# Nanobody recognition of a glycosyl transferase family 28 domain

The target is a glycosyl transferase family 28 C-terminal domain-containing protein from Rhodobacterales.

Target sequence: MIFATVGTQLPFDRLTRALAGLAPELGEKIVAQVGAFGADQDGLDCRRQLTPAEFEELFTAARVVVAHAGIGTMLSARRWGKPLVVVPRRYALGEHRNDHQVATARQIAEIPGLYVAWKTDELGPLLRHHNLIPASETETPSRAVLVARLRAFVEE

Starting nanobody: EVQVVESGGGLVQPGGSLRLSCAASGFPLPFSKVAIGWYRQAPGNQHERVAIITNGGFTTYPDSVKGRFTISRDNAKNTGYLQMNSLKSEDTAVYYCATAEIFNGYVFGQYWGQGTQVTVSS

This is the structural model for those sequences.
Amino acid sequence: MIFATVGTQLPFDRLTRALAGLAPELGEKIVAQVGAFGADQDGLDCRRQLTPAEFEELFTAARVVVAHAGIGTMLSARRWGKPLVVVPRRYALGEHRNDHQVATARQIAEIPGLYVAWKTDELGPLLRHHNLIPASETETPSRAVLVARLRAFVEE
Amino acid sequence: EVQVVESGGGLVQPGGSLRLSCAASGFPLPFSKVAIGWYRQAPGNQHERVAIITNGGFTTYPDSVKGRFTISRDNAKNTGYLQMNSLKSEDTAVYYCATAEIFNGYVFGQYWGQGTQVTVSS
């Protein structure tokens, strides 16, 4: 199954709607944490409330995780060894207070197991791929350590 | 018990203004941990989200109301507000306050009010 997560407070209906459009052709169950204010999407198993245990169960049971480009989700994918596909939230679309997620996505684009879909039409090819490399944890990073390592992948 | 009650609805002419209130009580967590959304539903339509304010104070609006509606909160009064300006006949609906408790990055509970009617008519 595919697990999608958009966080808890801000809707990401552009992502969840795109996943709902892909569900028939993928033929795979998609469980989506849409958050407190996200829209329900026909064809997805939408969850508004997840306990920490339920979140871990869904995350670790997933073949691939699809998410917004948030640092917390990236850390979870590395910790639990899951392939992660991210879509960055956009300020111009009212999805975030700024374009920080775009900058984050650029920094992670070359990290094994972390994949960026810059547009939602890139999701299909990535999700059909059955041999995605899982993310891995080579050490126990803090957020500050992870940000520093992400910055180190930027070519000088 | 958690209670969420909307007020401030009524009849107003096009171009007019209304201020809705969302009075909330009984949350186990401080109101500063509660995110607030306003939804509306006209007869025969699905619920439409019209405003969100996060527990950190960030606000977002759909294009249909952006620039006309303003969500705000007063945590000392356990109250959310929706200021609605330049009202149009298309804004006629029942307006609902939705609340969500946010703790350690998880949603622990969600609660809806019973709604307040807003009618925009000449």

The site consists mostly of target loops, including Thr8 to Pro11, Ala36 to Ala39, Arg48 to Thr51, and Gly94, His96 and Arg97. Helices contribute Asp13, Pro52 and Phe55. The nanobody meets this surface with all three CDRs and part of its framework. Numbering is sequential along each chain.

All structures and binding changes here are computational predictions, unconfirmed by measurement. Each step edits the parent sequence, meaning the best design so far.

## 1. I102N

Ile102 in CDR3 rests against target Thr8 and Gln9. Predicted binding for I102N is far weaker than for the parent sequence, which is kept. The variant cannot be placed reliably on the target, possibly because a polar amide replaces needed hydrophobic packing.

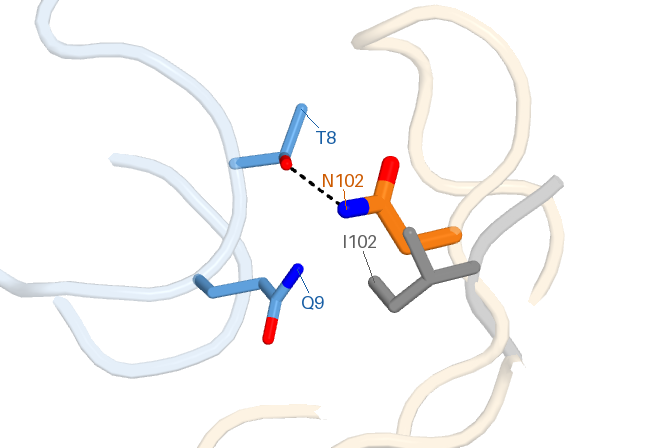
I102N beside target Thr8 and Gln9, with the old side chain gray, the new one orange and target residues blue. Throughout, dashed lines are the polar contacts of just the one model drawn; only those that persist from model to model count as bonds in the text.

## 2. G37M and G109L

Gly37 in CDR1 grazes target Phe37, and Gly109 in CDR3 grazes target Gln49. Together, G37M and G109L are predicted to make a much looser binder, and both are dropped. No dependable bound arrangement emerges. One or both positions may lack room for a large side chain.

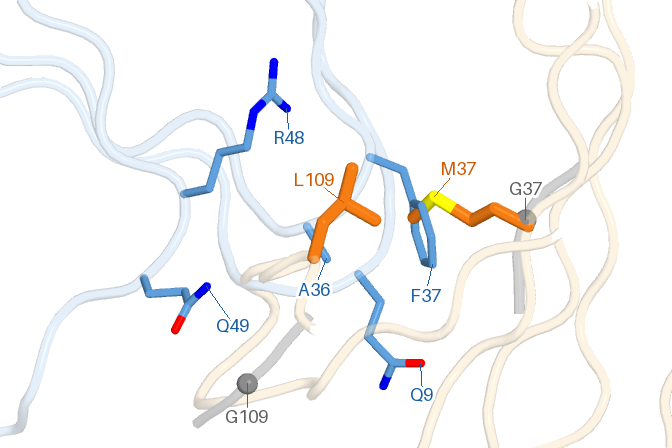
G37M and G109L overlaid on the parent's pose, with target Gln9, Ala36, Phe37, Arg48 and Gln49.

## 3. N55T and Y106F

Asn55 in CDR2 packs against and hydrogen-bonds to target Gln9, while Tyr106 in CDR3 lies on target Thr51, Pro52 and Phe55. With N55T and Y106F, the modelled binder is tighter and becomes the parent sequence. Both new residues keep the same contacts, leaving the gain unexplained, though branched threonine might steady CDR2.

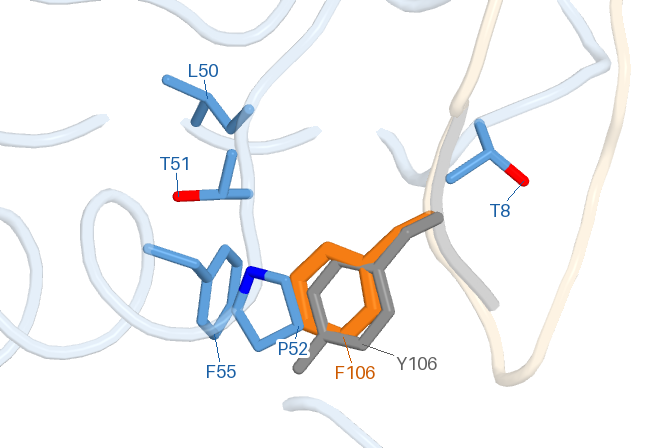
Y106F with target Thr8, Leu50, Thr51, Pro52 and Phe55.

## 4. I52M

Ile52 in CDR2 sits against target Pro11 and Phe37. Computed binding strength falls with I52M, so isoleucine stays. Methionine keeps target Phe37 but trades Pro11 for Gln9, and binder Ala100 gains contact with that phenylalanine. The branched side chain probably fits better against the two rings.

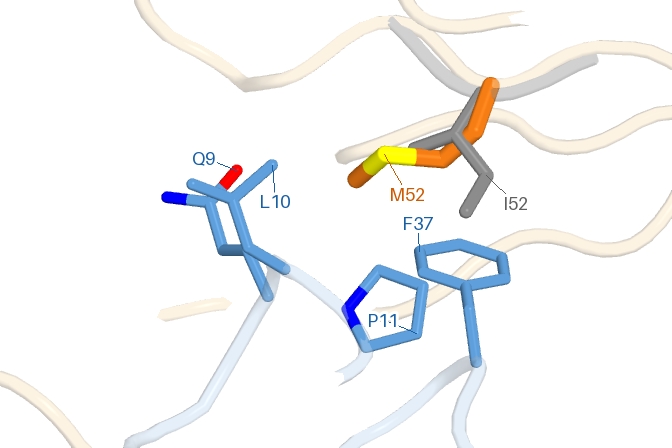
I52M with target Gln9, Leu10, Pro11 and Phe37.

## 5. G56D

Gly56 in CDR2 only brushes target Arg97. G56D is expected to tighten binding and joins the parent sequence. The aspartate forms a salt bridge with that arginine, and this pairing of opposite charges is the likely source of the gain.

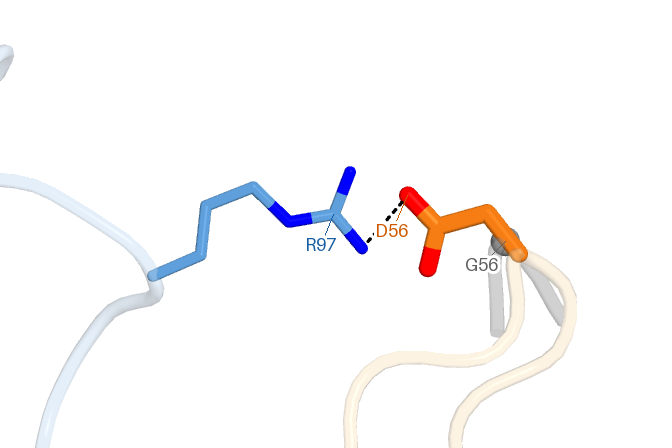
G56D with target Arg97.

## 6. G105T

Gly105 in CDR3 makes marginal contact with target Thr8. The G105T variant is a looser binder in the prediction and is set aside. Threonine only skims target Thr8 and Gln33. Binder Tyr39 gains a hydrogen bond to the target Phe37 backbone, and binder Ile102 gains packing against target Thr8, so contacts do not explain the loss. The loop may need glycine's backbone freedom.

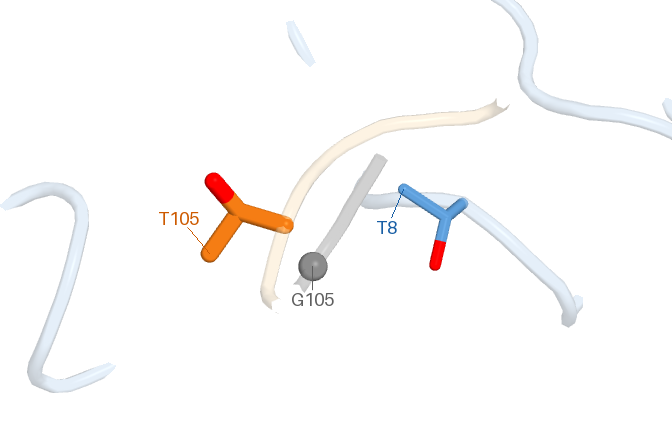
G105T with target Thr8.

## 7. G57L and V107I

Gly57 in CDR2 lightly touches target Arg97, and Val107 in CDR3 nestles among target Thr8, Ala36 and Gln49. Predicted binding with G57L and V107I is about level with the parent sequence, which stands. Leu57 finds no lasting partner, while Ile107 adds target Gly35 to valine's contacts. The extra bulk appears tolerated without net benefit.

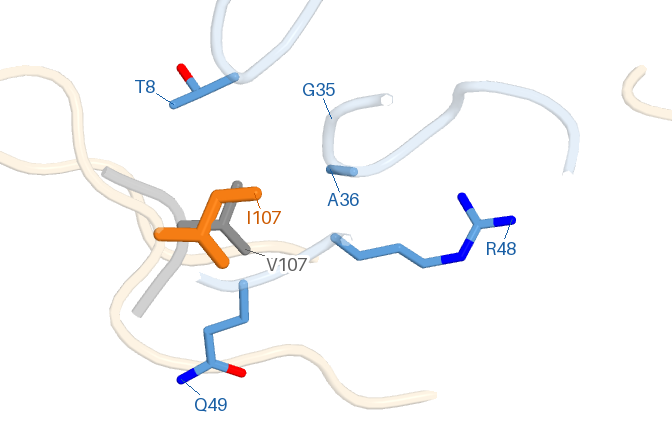
V107I with target Thr8, Gly35, Ala36, Arg48 and Gln49.

## 8. Q110I

Gln110 in CDR3 contacts target Ala36 and Gln49 and hydrogen-bonds to the former's backbone. Q110I is computed to make a tighter binder and is carried forward. Isoleucine gives up the hydrogen bond but extends the packing to target Arg48. Binder Tyr39 gains a hydrogen bond to the backbone of target Phe37, and binder Ala100 now packs against that residue. A closer overall fit plausibly outweighs the lost bond.

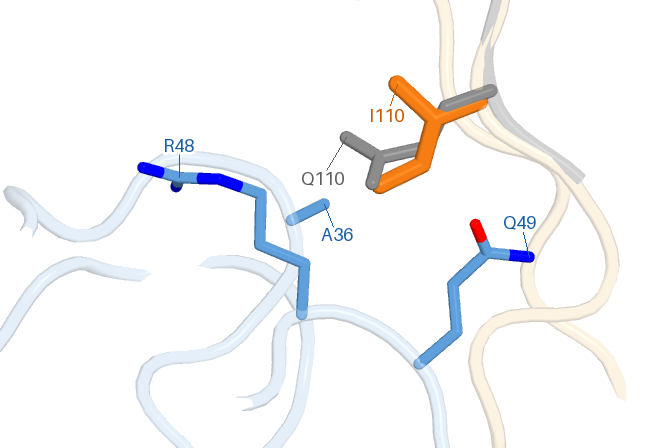
Q110I with target Ala36, Arg48 and Gln49.

## 9. A100V

Ala100 in CDR3 abuts target Phe37. With A100V, the modelled binder is looser, so alanine remains. Valine reaches both Ala36 and Phe37 of the target, but binder Val107 loses its contact with that alanine. The larger side chain may crowd an already filled space.

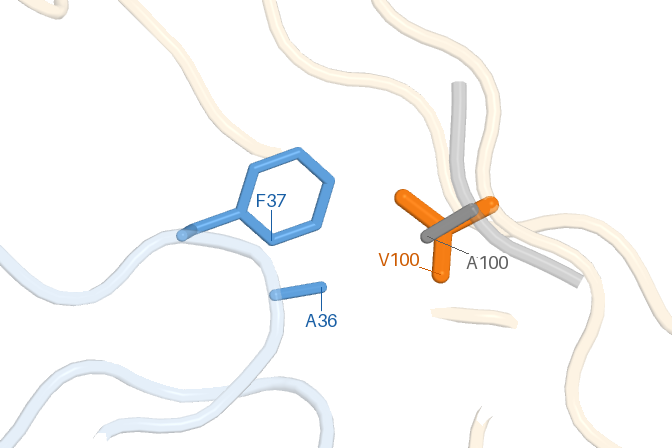
A100V with target Ala36 and Phe37.

## 10. V107D and I110L

In CDR3, Val107 touches target Thr8, Ala36 and Gln49, and Ile110 touches target Ala36, Arg48 and Gln49. Predicted binding with V107D and I110L is far weaker, and neither is kept. Asp107 hydrogen-bonds to the target Ala36 backbone but retains packing only against Thr8, while Leu110 scarcely reaches isoleucine's partners. Partial burial of a charge and poorer shape matching could both contribute.

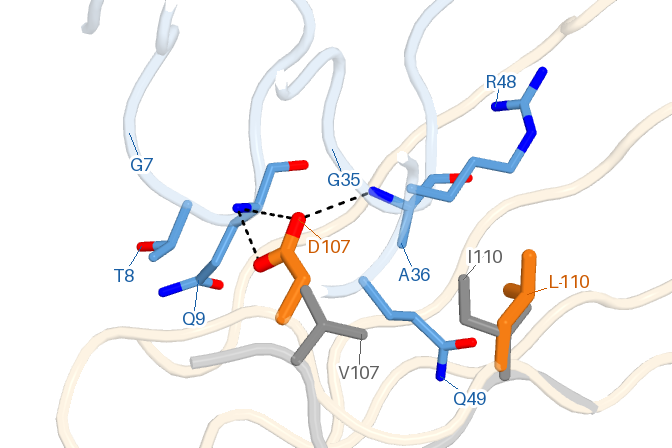
V107D and I110L with target residues including Thr8, Ala36, Arg48 and Gln49.

## 11. T60N and G105Y

Thr60 in CDR2 hydrogen-bonds to the backbone of target Gly94, and binder Gly105 grazes target Thr8. T60N with G105Y is expected to loosen binding greatly, leaving the parent sequence unchanged. Asn60 preserves the bond, and Tyr105 reaches target Gly72. Binder Ile102 gains packing with target Thr8, while binder Ala100 loses target Phe37. Step 6 casts suspicion on replacing the glycine, although T60N may share responsibility.

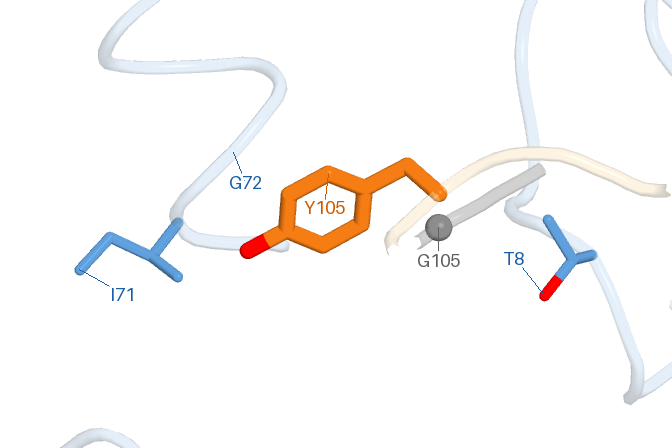
G105Y with target Thr8, Ile71 and Gly72.

## 12. F103G and F108L

In CDR3, Phe103 has no persistent target contact, and the Phe108 backbone hydrogen-bonds to target Gln49. F103G with F108L yields a binder predicted to be tighter, and both edits enter the parent sequence. Gly103 still lacks a steady partner, and Leu108 merely brushes target Gln49. The contacts offer no explanation, but shedding aromatic bulk might let the loop settle more favorably.

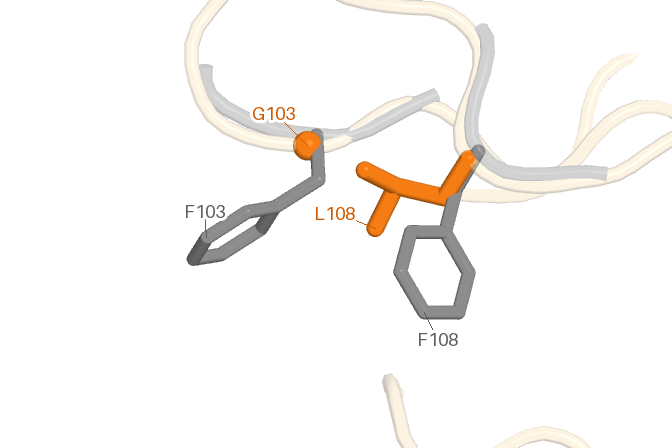
F103G and F108L, with no target residue near enough to draw.

## 13. I36M

Ile36 in CDR1 lies at the fringe of target Phe37. Computed binding for I36M roughly matches the parent sequence, which is retained. Methionine's contact is equally faint, suggesting that a longer chain gains nothing here.

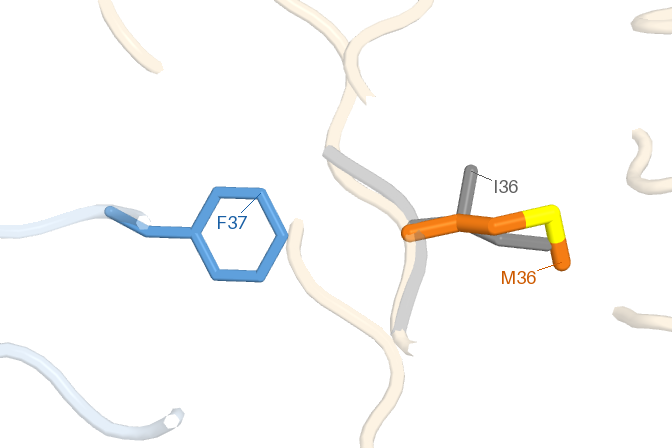
I36M with target Phe37.

## 14. I36V

I36V shortens the same binder isoleucine, which just reaches target Phe37. The edit is predicted to leave binding about the same and is not adopted. Valine also makes only glancing contact, so the shape of this hydrophobic side chain seems to matter little.

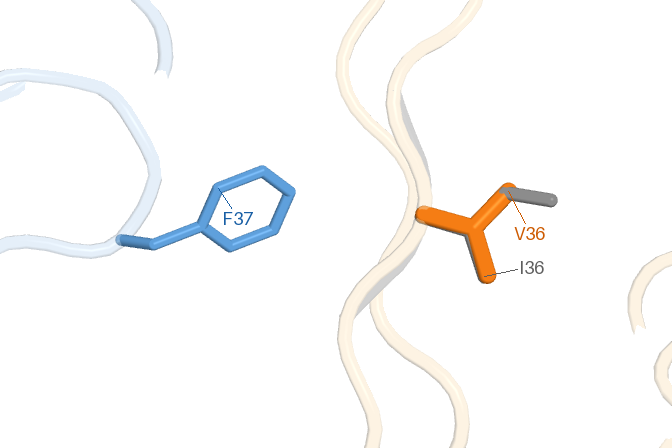
I36V with target Phe37.

## 15. F106Y

Binder Phe106 covers target Thr51, Pro52 and Phe55. With F106Y restoring the hydroxyl, the modelled binder is about as tight as the parent sequence, and phenylalanine stays. Tyrosine covers the same residues, so the hydroxyl appears unimportant. This indirectly points to N55T for the gain in step 3, though the surrounding sequence has since changed.

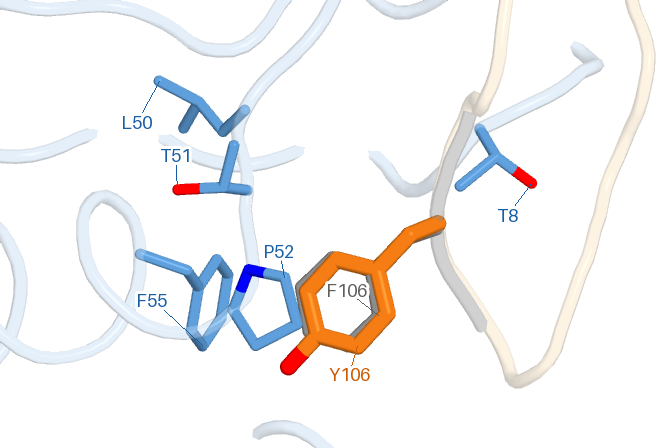
F106Y with target Thr8, Leu50, Thr51, Pro52 and Phe55.

## 16. G37R and L108F

Binder Gly37 and Leu108 lightly touch target Phe37 and Gln49, respectively. Predicted binding with G37R and L108F is far weaker, and both are discarded. Phe108 recovers its backbone hydrogen bond to target Gln49. Arg37 presses against target Phe37 and bonds to its backbone, but binder Tyr39 loses its packing there and binder Arg49 its hydrogen bond. The new arginine probably disrupts these framework contacts, though its effect is not isolated.

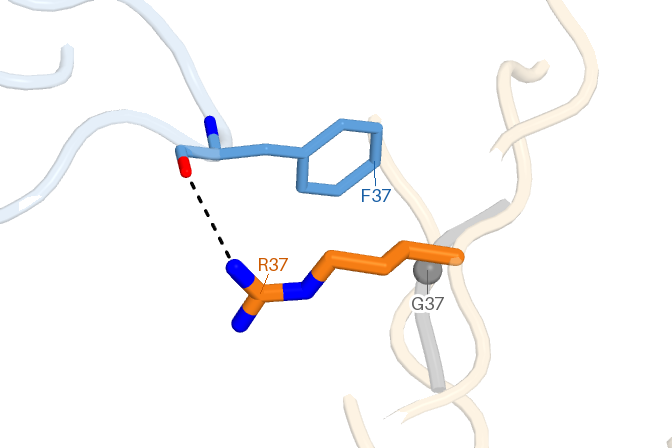
G37R with target Phe37.

## 17. D56S and G105A

Binder Asp56 forms a salt bridge with target Arg97, and binder Gly105 skims target Thr8. D56S with G105A is expected to loosen binding, so the parent sequence stands. Ser56 loses the bridge and only grazes target Glu155, while Ala105 adds no contact. Steps 5 and 6 suggest that either edit could carry a cost.

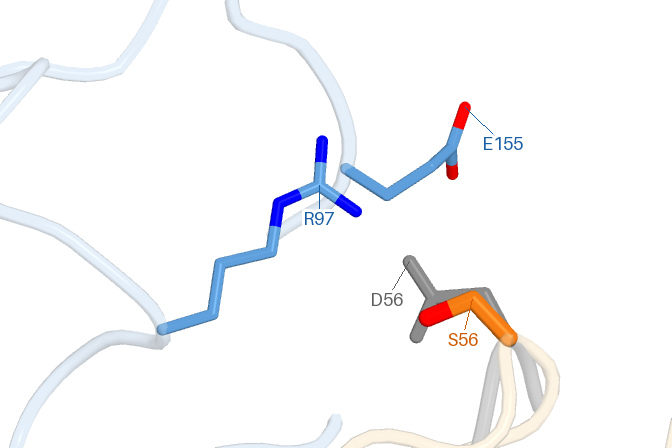
D56S with target Arg97 and Glu155.

## What the target favors

The best design of the series comes from step 12 and carries N55T, G56D, F103G, Y106F, F108L and Q110I. Its predicted binding is far stronger than that of the starting nanobody, and its interface is modelled with confidence.

Final nanobody: EVQVVESGGGLVQPGGSLRLSCAASGFPLPFSKVAIGWYRQAPGNQHERVAIITTDGFTTYPDSVKGRFTISRDNAKNTGYLQMNSLKSEDTAVYYCATAEIGNGFVLGIYWGQGTQVTVSS

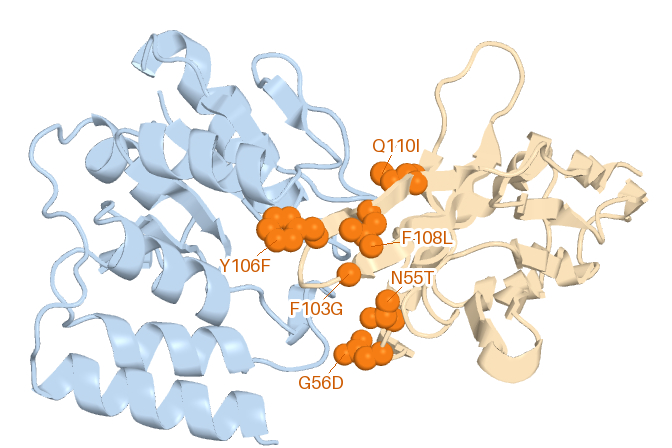
The final complex, with the target pale blue, the binder pale orange and side chains that differ from the start as orange spheres.

The predictions favor a close fit around target Phe37, supplied by binder Ala35, Tyr39, Arg49, a branched Ile52 and a small Ala100. Binder Arg49 also pairs with target Asp13. In CDR2, they favor threonine at 55, hydrogen-bonded to target Gln9, and a negative charge at 56, facing target Arg97. Binder Thr54, Phe58 and Thr60 complete that side of the interface.

In CDR3, the preferred side chains are branched and hydrophobic at 102, 107 and 110, with either phenylalanine or tyrosine at 106. Binder Gly103 and Leu108 are favored as a pair, while position 36 in CDR1 accepts several aliphatic shapes. The predictions argue against replacing binder Gly105, enlarging Ala100, or placing methionine at 52 or asparagine at 102. Paired edits also caution, less directly, against bulk at binder position 37 and a negative charge at 107.